A glycine just past the end of a helix, with no side chain to screen its backbone, is the most distinctive residue of this site. The target is a nucleotidyl transferase of the AbiEii/AbiGii toxin family from Actinomycetes, and the binder is an antibody Fv. All structures and binding effects here are predicted, and none is measured.

Target sequence: MQAAEKLHAYSRTYEGGRVSSRAKDLVDLALIAHLFTLDADQLRRAIEDEFAARATHKKPQHLPPSPEQWREPFGQLAAAVGLDRDLDVGRGAAAAMFDPILKHQIQAGTWSPETQQWTNITTS

Starting design: VH: EVHLQQSGPELVKPGASVKMSCKTSGYNFTLYNIHWMKQSHGKSLEWIGGIYPGTGRATYNQKFKVRATLTVGRSSSTAYMDLRSLTSEDSAVYYCVRVNSLLRSYSAVWGAGTTVTVSS VL: DIVLTQSPGSLTVSLGQRATISCRASESVTNGDFTYMHWYQQKPGQSPKLLIYRGSNLDFGIPARFNGSGSGTDFALTINPVEADDVATYFCQQSYKTSRTFGGGTKLEIK

A model of the two together, with the target as the first chain:
Amino acid sequence: MQAAEKLHAYSRTYEGGRVSSRAKDLVDLALIAHLFTLDADQLRRAIEDEFAARATHKKPQHLPPSPEQWREPFGQLAAAVGLDRDLDVGRGAAAAMFDPILKHQIQAGTWSPETQQWTNITTS
Amino acid sequence: EVHLQQSGPELVKPGASVKMSCKTSGYNFTLYNIHWMKQSHGKSLEWIGGIYPGTGRATYNQKFKVRATLTVGRSSSTAYMDLRSLTSEDSAVYYCVRVNSLLRSYSAVWGAGTTVTVSS
Amino acid sequence: DIVLTQSPGSLTVSLGQRATISCRASESVTNGDFTYMHWYQQKPGQSPKLLIYRGSNLDFGIPARFNGSGSGTDFALTINPVEADDVATYFCQQSYKTSRTFGGGTKLEIK
Repeated sequence: MQAAEKLHAYSRTYEGGRVSSRAKDLVDLALIAHLFTLDADQLRRAIEDEFAARATHKKPQHLPPSPEQWREPFGQLAAAVGLDRDLDVGRGAAAAMFDPILKHQIQAGTWSPETQQWTNITTS
Repeated sequence: EVHLQQSGPELVKPGASVKMSCKTSGYNFTLYNIHWMKQSHGKSLEWIGGIYPGTGRATYNQKFKVRATLTVGRSSSTAYMDLRSLTSEDSAVYYCVRVNSLLRSYSAVWGAGTTVTVSS
Repeated sequence: DIVLTQSPGSLTVSLGQRATISCRASESVTNGDFTYMHWYQQKPGQSPKLLIYRGSNLDFGIPARFNGSGSGTDFALTINPVEADDVATYFCQQSYKTSRTFGGGTKLEIK
């Protein structure tokens, strides 16, 4: 699942990684949050499978913070694809989608890109 | 449905400060910027600044940066603007606006405005 | 800051006629396929009401007689046919830069 692969890439800590490629990973996560209807159980399983298959680092318990140095490159990339250029808005959209799954706050539900909420939820 | 309830009118003296509020409902307060706009009578609008409630980080128009402070109360879903060192030029209606800008879509929900009158 | 120049400053039309309002930006507010120009209507004593977003899209509940067009630096709002309810001031606004800016406004009157 593309969402799980992008989370895995975003959550990796690289020395020497280019700031523009890191900011692009966040743009991709924000786009997923705005474009796709997702199933909570499918997303959770895909995340677990991705981190098991590519065990370069541990699965995070929440979406990692975005460093301030990403602000300008994120803004440029976001505006080119129609997103809000505010780094905080982009990270917040991605976190609203991933954090309930990563924190095990929901067991079942459907992500609504229109309302930016998990709907029809069953809590854990 | 998204709703922004702004605090009532303020009558203040030159040199004073005013703090106005914008209570929100109908959406996740922490996910979207709140912007503040000034409109002097019979004039266009000026952007004062914006705040992201999830972090409390604010950005400002340089014209207002020294005198305006944007804050939020996350537990009350309320945004605030403190405007200091008021002069007669600050007499205006002040609007809060919740903006959602994504892809080919855009929405902006406006409060009814807070009228500030600076009298001598 | 991106300066938005609206013309005309005021406009008087008869019921049923076409009104056209232009907005020119000092630099492009279009990036690729994405436009960051919006139009608002404001009646006396009311807050601004979004009419057109992203250059040409009608907001929910806005009648089809409102039309937005343009890209880059040059934008227009057309009202056809003009109705009595359209008496208001109209503003363009860009959200391309963090520092949002508005046009000076156009008052529409019916004669």

Numbering is sequential along each chain, so the glycine is target Gly82.

## Trial 1: Light-chain 36 and 96

Histidine in place of light-chain Tyr36, with lysine in place of light-chain Tyr96, has a neutral predicted influence on binding. Histidine keeps tyrosine's packing against target Ala79 and its hydrogen bond to that residue's backbone. Light-chain 96 bonds to target Arg85 through its own backbone, which probably explains the tolerance there. The starting design remains the running best.

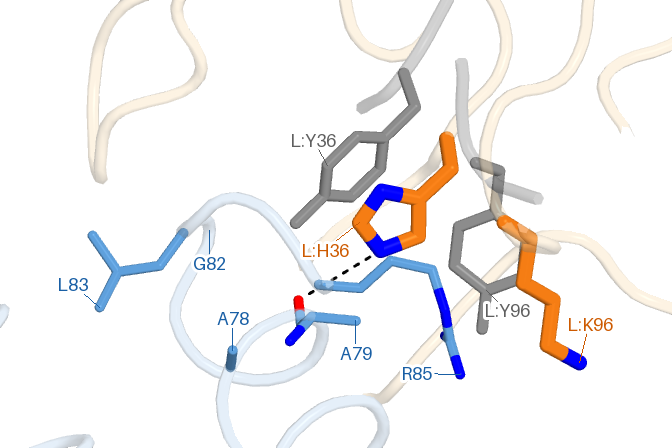
Histidine in place of light-chain Tyr36 and lysine in place of light-chain Tyr96, with old side chains gray, new ones orange, and target Ala79, Gly82 and Arg85 blue. Dashes in these pictures mark polar contacts in a single prediction; the discussion ignores those that don't recur across predictions.

## Trial 2: Heavy-chain 52

The variant with glutamine in place of heavy-chain Tyr52 should bind far less tightly than the running best. The tyrosine lies against target Asp88 and Val89, and without it the complex cannot be modelled reliably. Flexible glutamine is presumably a poor substitute for the broad ring, so tyrosine stays.

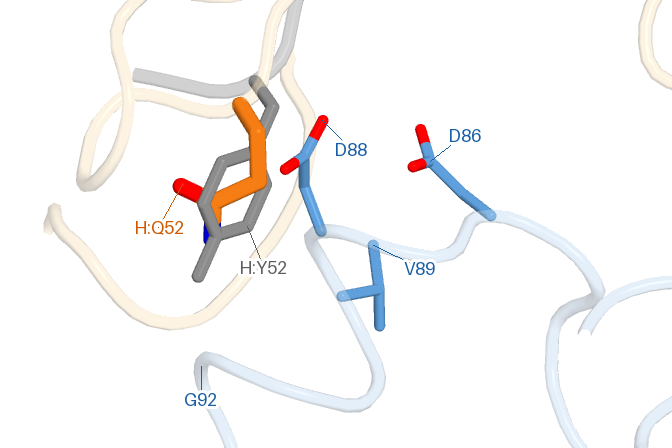
Glutamine in place of heavy-chain Tyr52, with target Asp88 and Val89.

## Trial 3: Heavy-chain 33

If aspartate in place of heavy-chain Asn33 is tested, it should come out far behind the running best. Asparagine hydrogen-bonds to target Asp86, while the variant has no dependable bound model and is dropped. Aspartate keeps the shape but trades a hydrogen-bond donor for a negative charge, which this acidic loop likely repels.

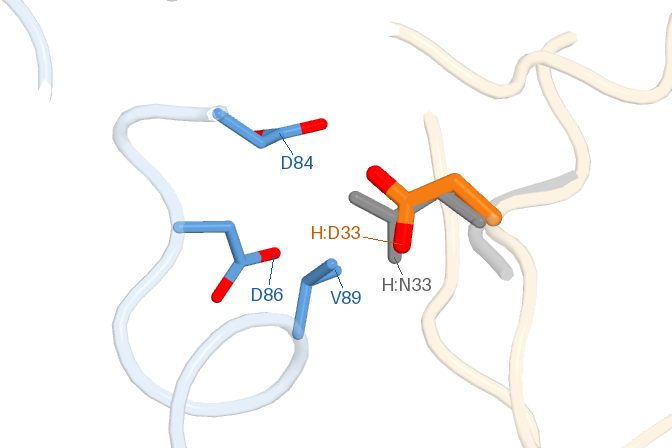
Aspartate in place of heavy-chain Asn33, with target Asp84 and Asp86.

## Trial 4: Heavy-chain 31 and 102

Phenylalanine in place of heavy-chain Leu31, with isoleucine in place of heavy-chain Leu102, basically leaves predicted binding where it is. Phenylalanine keeps the contact with target Ala96 and reaches Gln116, and isoleucine keeps target His34 and adds Leu83. Other contacts shift too, with heavy-chain Leu103 losing target Leu35, so gains and losses may cancel. Neither edit is kept.

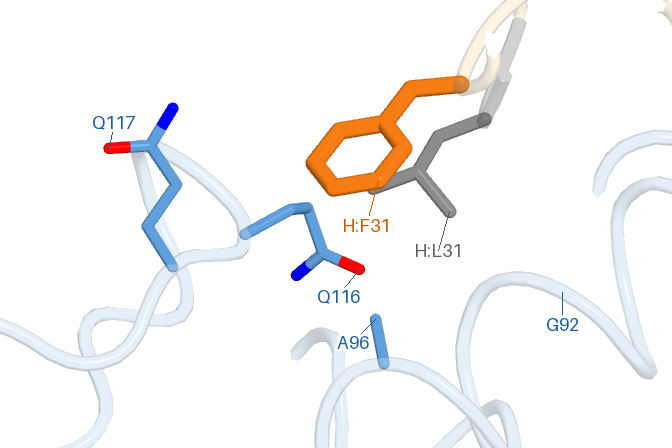
Phenylalanine in place of heavy-chain Leu31, with target Ala96 and Gln116.

## Trial 5: Heavy-chain 28 and 101

Threonine in place of heavy-chain Asn28 and lysine in place of heavy-chain Ser101 are, as a set, predicted to outperform the running best. Threonine hydrogen-bonds to target Gln117, where asparagine makes no lasting contact. Serine only grazes target Gly82 through Asp84, whereas the longer lysine rests against Asp84. Its charge plausibly suits that loop, though no salt bridge appears. Nearby, heavy-chain Leu103 gains target Leu31 and Leu83 but loses its backbone bond to Gly82. Neither edit can be credited alone, and both carry forward.

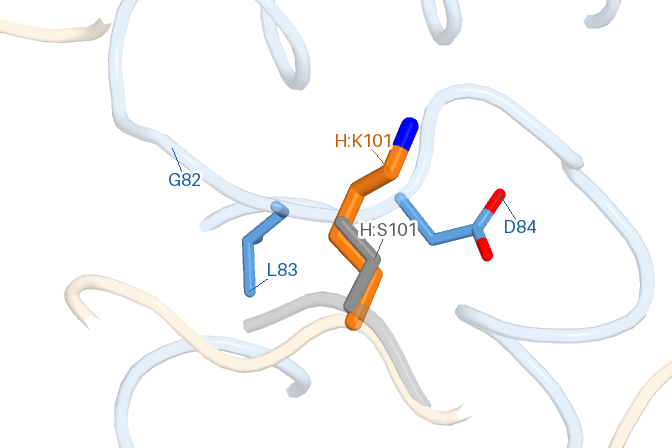
Lysine in place of heavy-chain Ser101, with target Gly82, Leu83 and Asp84.

## Trial 6: Heavy-chain 57 and 102

Aspartate in place of heavy-chain Arg57, with isoleucine in place of heavy-chain Leu102, strongly disfavors predicted binding. The arginine forms salt bridges with target Glu68 and Asp88 despite lying against the like-charged Arg71, while the leucine only brushes target His34 and Gly82. The variant cannot be placed with confidence and is discarded. Since the same isoleucine is tolerated in trial 4, the likelier cause is aspartate facing acidic neighbours.

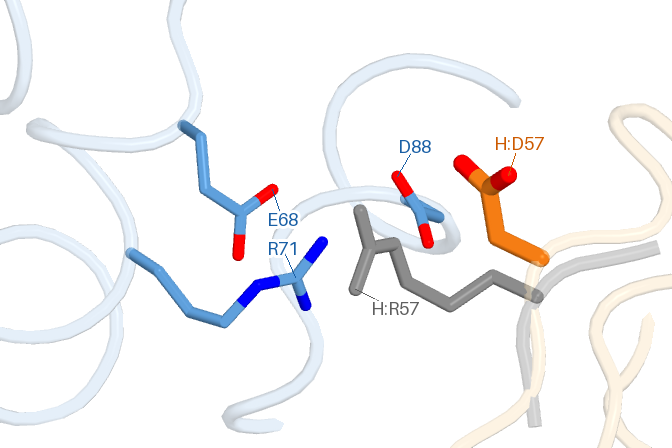
Aspartate in place of heavy-chain Arg57, with target Glu68, Arg71 and Asp88.

## Trial 7: Heavy-chain 103

The variant with proline in place of heavy-chain Leu103 is expected to bind far more tightly than the running best. Leucine touches target Leu31, His34, Leu35, Gly82 and Leu83, and proline retains only Leu35 and Leu83, so its own contacts do not explain the gain. Elsewhere, heavy-chain Leu102 regains target His34, heavy-chain Thr55 hydrogen-bonds to target Asp88, and light-chain Tyr36 settles against target Gly82. Proline restricts the backbone and may hold the third heavy-chain binding loop in a favorable shape. It joins the running best.

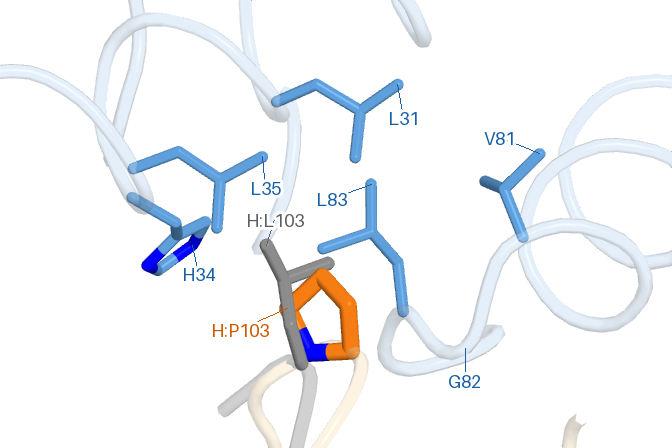
Proline in place of heavy-chain Leu103, with target Leu31, His34, Leu35 and Leu83.

## Trial 8: Heavy-chain 32 and 52

If serine in place of heavy-chain Tyr32 and lysine in place of heavy-chain Tyr52 are tested together, they should fall far behind the running best. Heavy-chain Tyr32 leans on target Gln116, while heavy-chain Tyr52 covers target Asp88 and Val89 and bonds to the Asp88 backbone. No trustworthy complex emerges, and both tyrosines stay. Given trial 2, losing the ring at position 52 may be explanation enough.

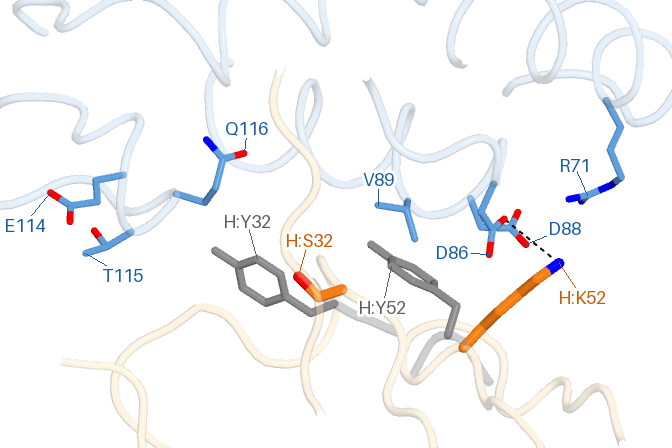
Serine in place of heavy-chain Tyr32 and lysine in place of heavy-chain Tyr52, with target Asp88, Val89 and Gln116.

## Trial 9: Light-chain 34 and 36

Lysine in place of light-chain Phe34, with leucine in place of light-chain Tyr36, pushes predicted binding downward. Lysine keeps phenylalanine's contacts with target Ala80 and Val81 but loses Gly82. Leucine cannot make tyrosine's hydrogen bonds to the backbone of target Ala79 and Gly82, and hardly reaches Ala79. Together with the tolerated histidine of trial 1, this suggests that light-chain 36 needs a hydrogen-bonding ring, although either edit could be responsible. Both are dropped.

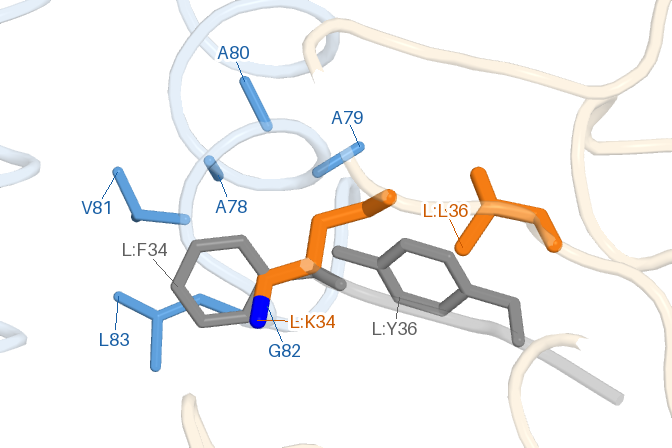
Lysine in place of light-chain Phe34 and leucine in place of light-chain Tyr36, with target Ala79 through Gly82.

## Trial 10: Heavy-chain 103 and light-chain 31

Arginine in place of heavy-chain Pro103 and serine in place of light-chain Asn31 are together predicted to underperform the running best. Arginine keeps target Leu35, touches Gly82 and bonds to the Val81 backbone, but gives up Leu83. Serine only skims target Ala79 and Ala80, whereas asparagine sits against Ala80. Lost loop rigidity, looser packing or both may account for the decline, and neither edit is kept.

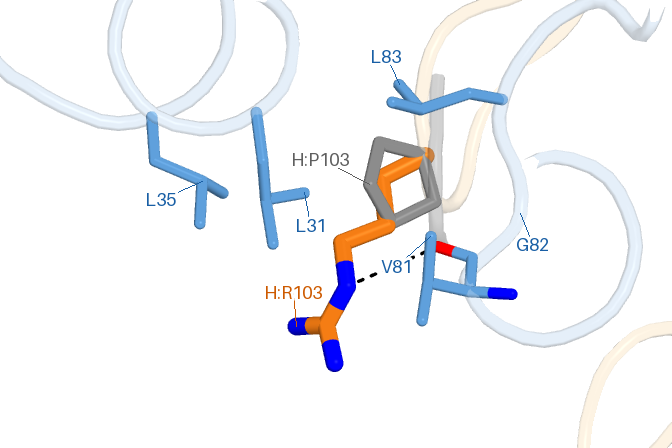
Arginine in place of heavy-chain Pro103, with target Leu35, Val81, Gly82 and Leu83.

## Trial 11: Heavy-chain 32 and 33

Threonine in place of heavy-chain Tyr32, with serine in place of heavy-chain Asn33, heavily disfavors modelled binding. The original residues supply packing against target Gln116 and the hydrogen bond to target Asp86, respectively. The variant has no convincing bound arrangement and is set aside. Serine may be too short to reach the aspartate, which would fit the sensitivity seen in trial 3, but the lost tyrosine could also matter.

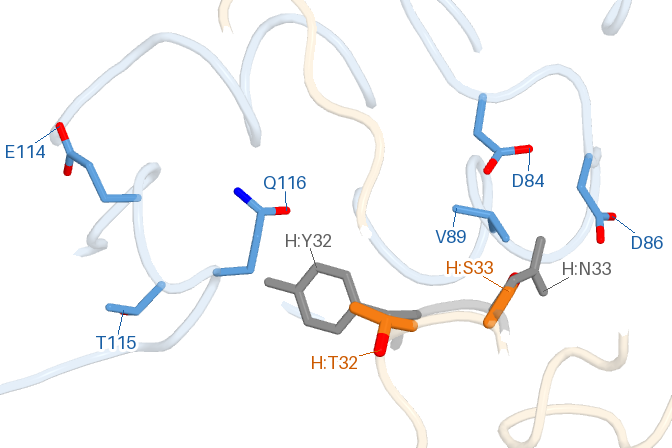
Threonine in place of heavy-chain Tyr32 and serine in place of heavy-chain Asn33, with target Asp86 and Gln116.

## Trial 12: Heavy-chain 102 and light-chain 31

The variant with arginine in place of heavy-chain Leu102 and alanine in place of light-chain Asn31 is predicted to bind more tightly than the running best. Where leucine simply rests on target His34, arginine hydrogen-bonds to its backbone and extends to the acidic Glu114. Alanine keeps target Ala80 and adds Ala79, apparently suiting that small nonpolar patch. Heavy-chain Pro103 also gains target Leu31 and His34, and heavy-chain Arg104 meets target Leu35. Both edits carry forward, with their separate contributions unknown.

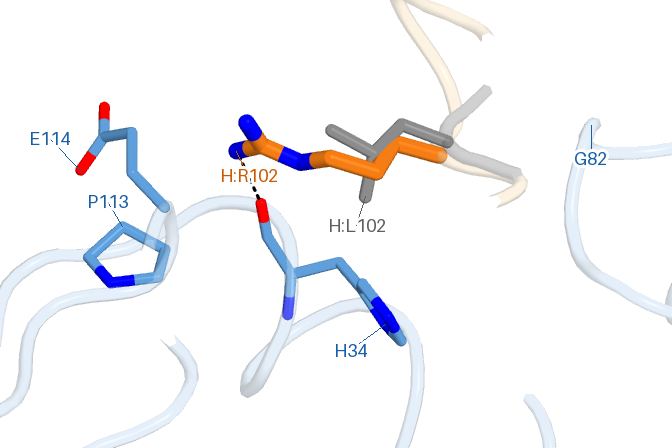
Arginine in place of heavy-chain Leu102, with target His34 and Glu114.

## Trial 13: Heavy-chain 32 and 57

If arginine in place of heavy-chain Tyr32 and serine in place of heavy-chain Arg57 are tested, they should come out behind the running best. Either residue at position 32 only grazes target Glu114 through Gln116. Serine exchanges arginine's contact with target Arg71 for a hydrogen bond to Asp88, while heavy-chain Tyr52 loses its bond to that aspartate's backbone. This points tentatively to position 57, where uncharged serine would avoid the repulsion suspected in trial 6. The running best stands.

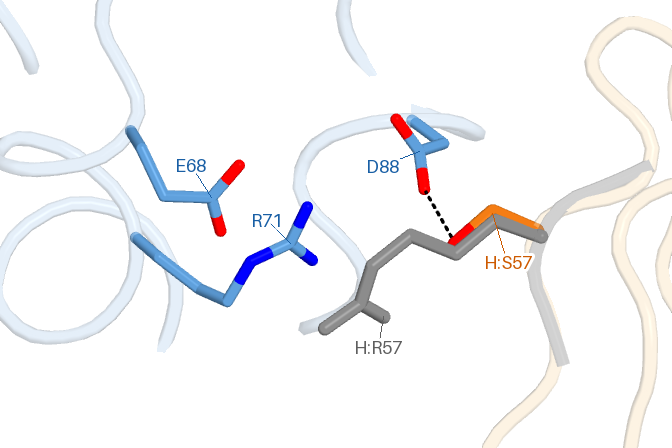
Serine in place of heavy-chain Arg57, with target Glu68, Arg71 and Asp88.

## Trial 14: Heavy-chain 102 and light-chain 31

Isoleucine in place of heavy-chain Arg102, with arginine in place of light-chain Ala31, pushes predicted binding sharply downward. Isoleucine lacks arginine's reach toward target Glu114 and its side-chain donors for the His34 backbone. Yet isoleucine is tolerated in trial 4, so a bulky arginine crowding target Ala79 and Ala80 may be the larger problem. No reliable model of the complex is available to check this, and both edits are rejected.

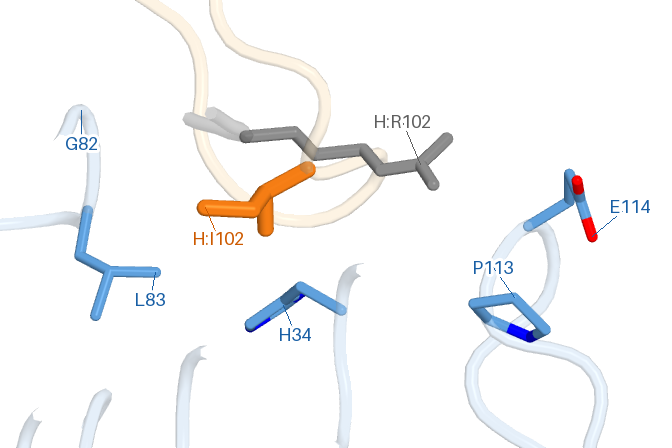
Isoleucine in place of heavy-chain Arg102, with target His34 and Glu114.

## The overall best design

The best design comes from trial 12 and carries heavy-chain Thr28, Lys101, Arg102 and Pro103 with light-chain Ala31. It is predicted to bind far better than the start, and its interface is modelled with confidence.

Final design: VH: EVHLQQSGPELVKPGASVKMSCKTSGYTFTLYNIHWMKQSHGKSLEWIGGIYPGTGRATYNQKFKVRATLTVGRSSSTAYMDLRSLTSEDSAVYYCVRVNKRPRSYSAVWGAGTTVTVSS VL: DIVLTQSPGSLTVSLGQRATISCRASESVTAGDFTYMHWYQQKPGQSPKLLIYRGSNLDFGIPARFNGSGSGTDFALTINPVEADDVATYFCQQSYKTSRTFGGGTKLEIK

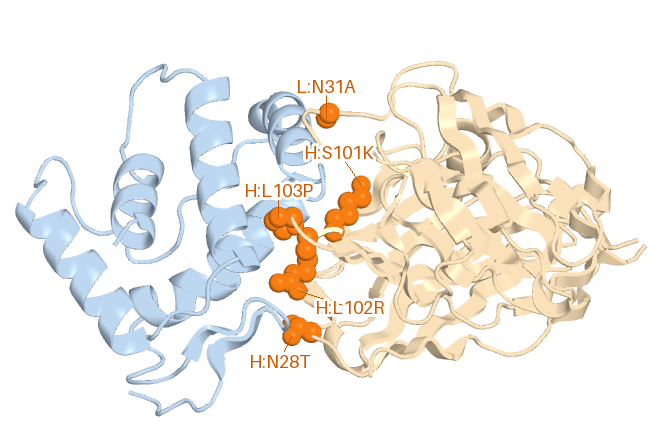
The whole final complex, with the target pale blue, the binder pale orange and side chains that differ from the start as orange spheres.

## What this target wants

The predictions favor tyrosine at heavy-chain 52 against target Asp88 and Val89, asparagine at heavy-chain 33 for target Asp86, and proline at heavy-chain 103 on the nonpolar patch around target Leu35 and Leu83. Each preference rests on an isolated edit.

Paired edits suggest long, positive side chains at heavy-chain 57, 101 and 102, near the target's acidic residues, and threonine at heavy-chain 28 for target Gln117. Along target Ala79 through Gly82, they favor alanine at light-chain 31, an aromatic ring at light-chain 34 and a hydrogen-bonding ring at light-chain 36.

The predictions argue against negative charge at heavy-chain 33 or 57, flexible polar replacements for heavy-chain Tyr52 and, less certainly, a bulky charged residue at light-chain 31.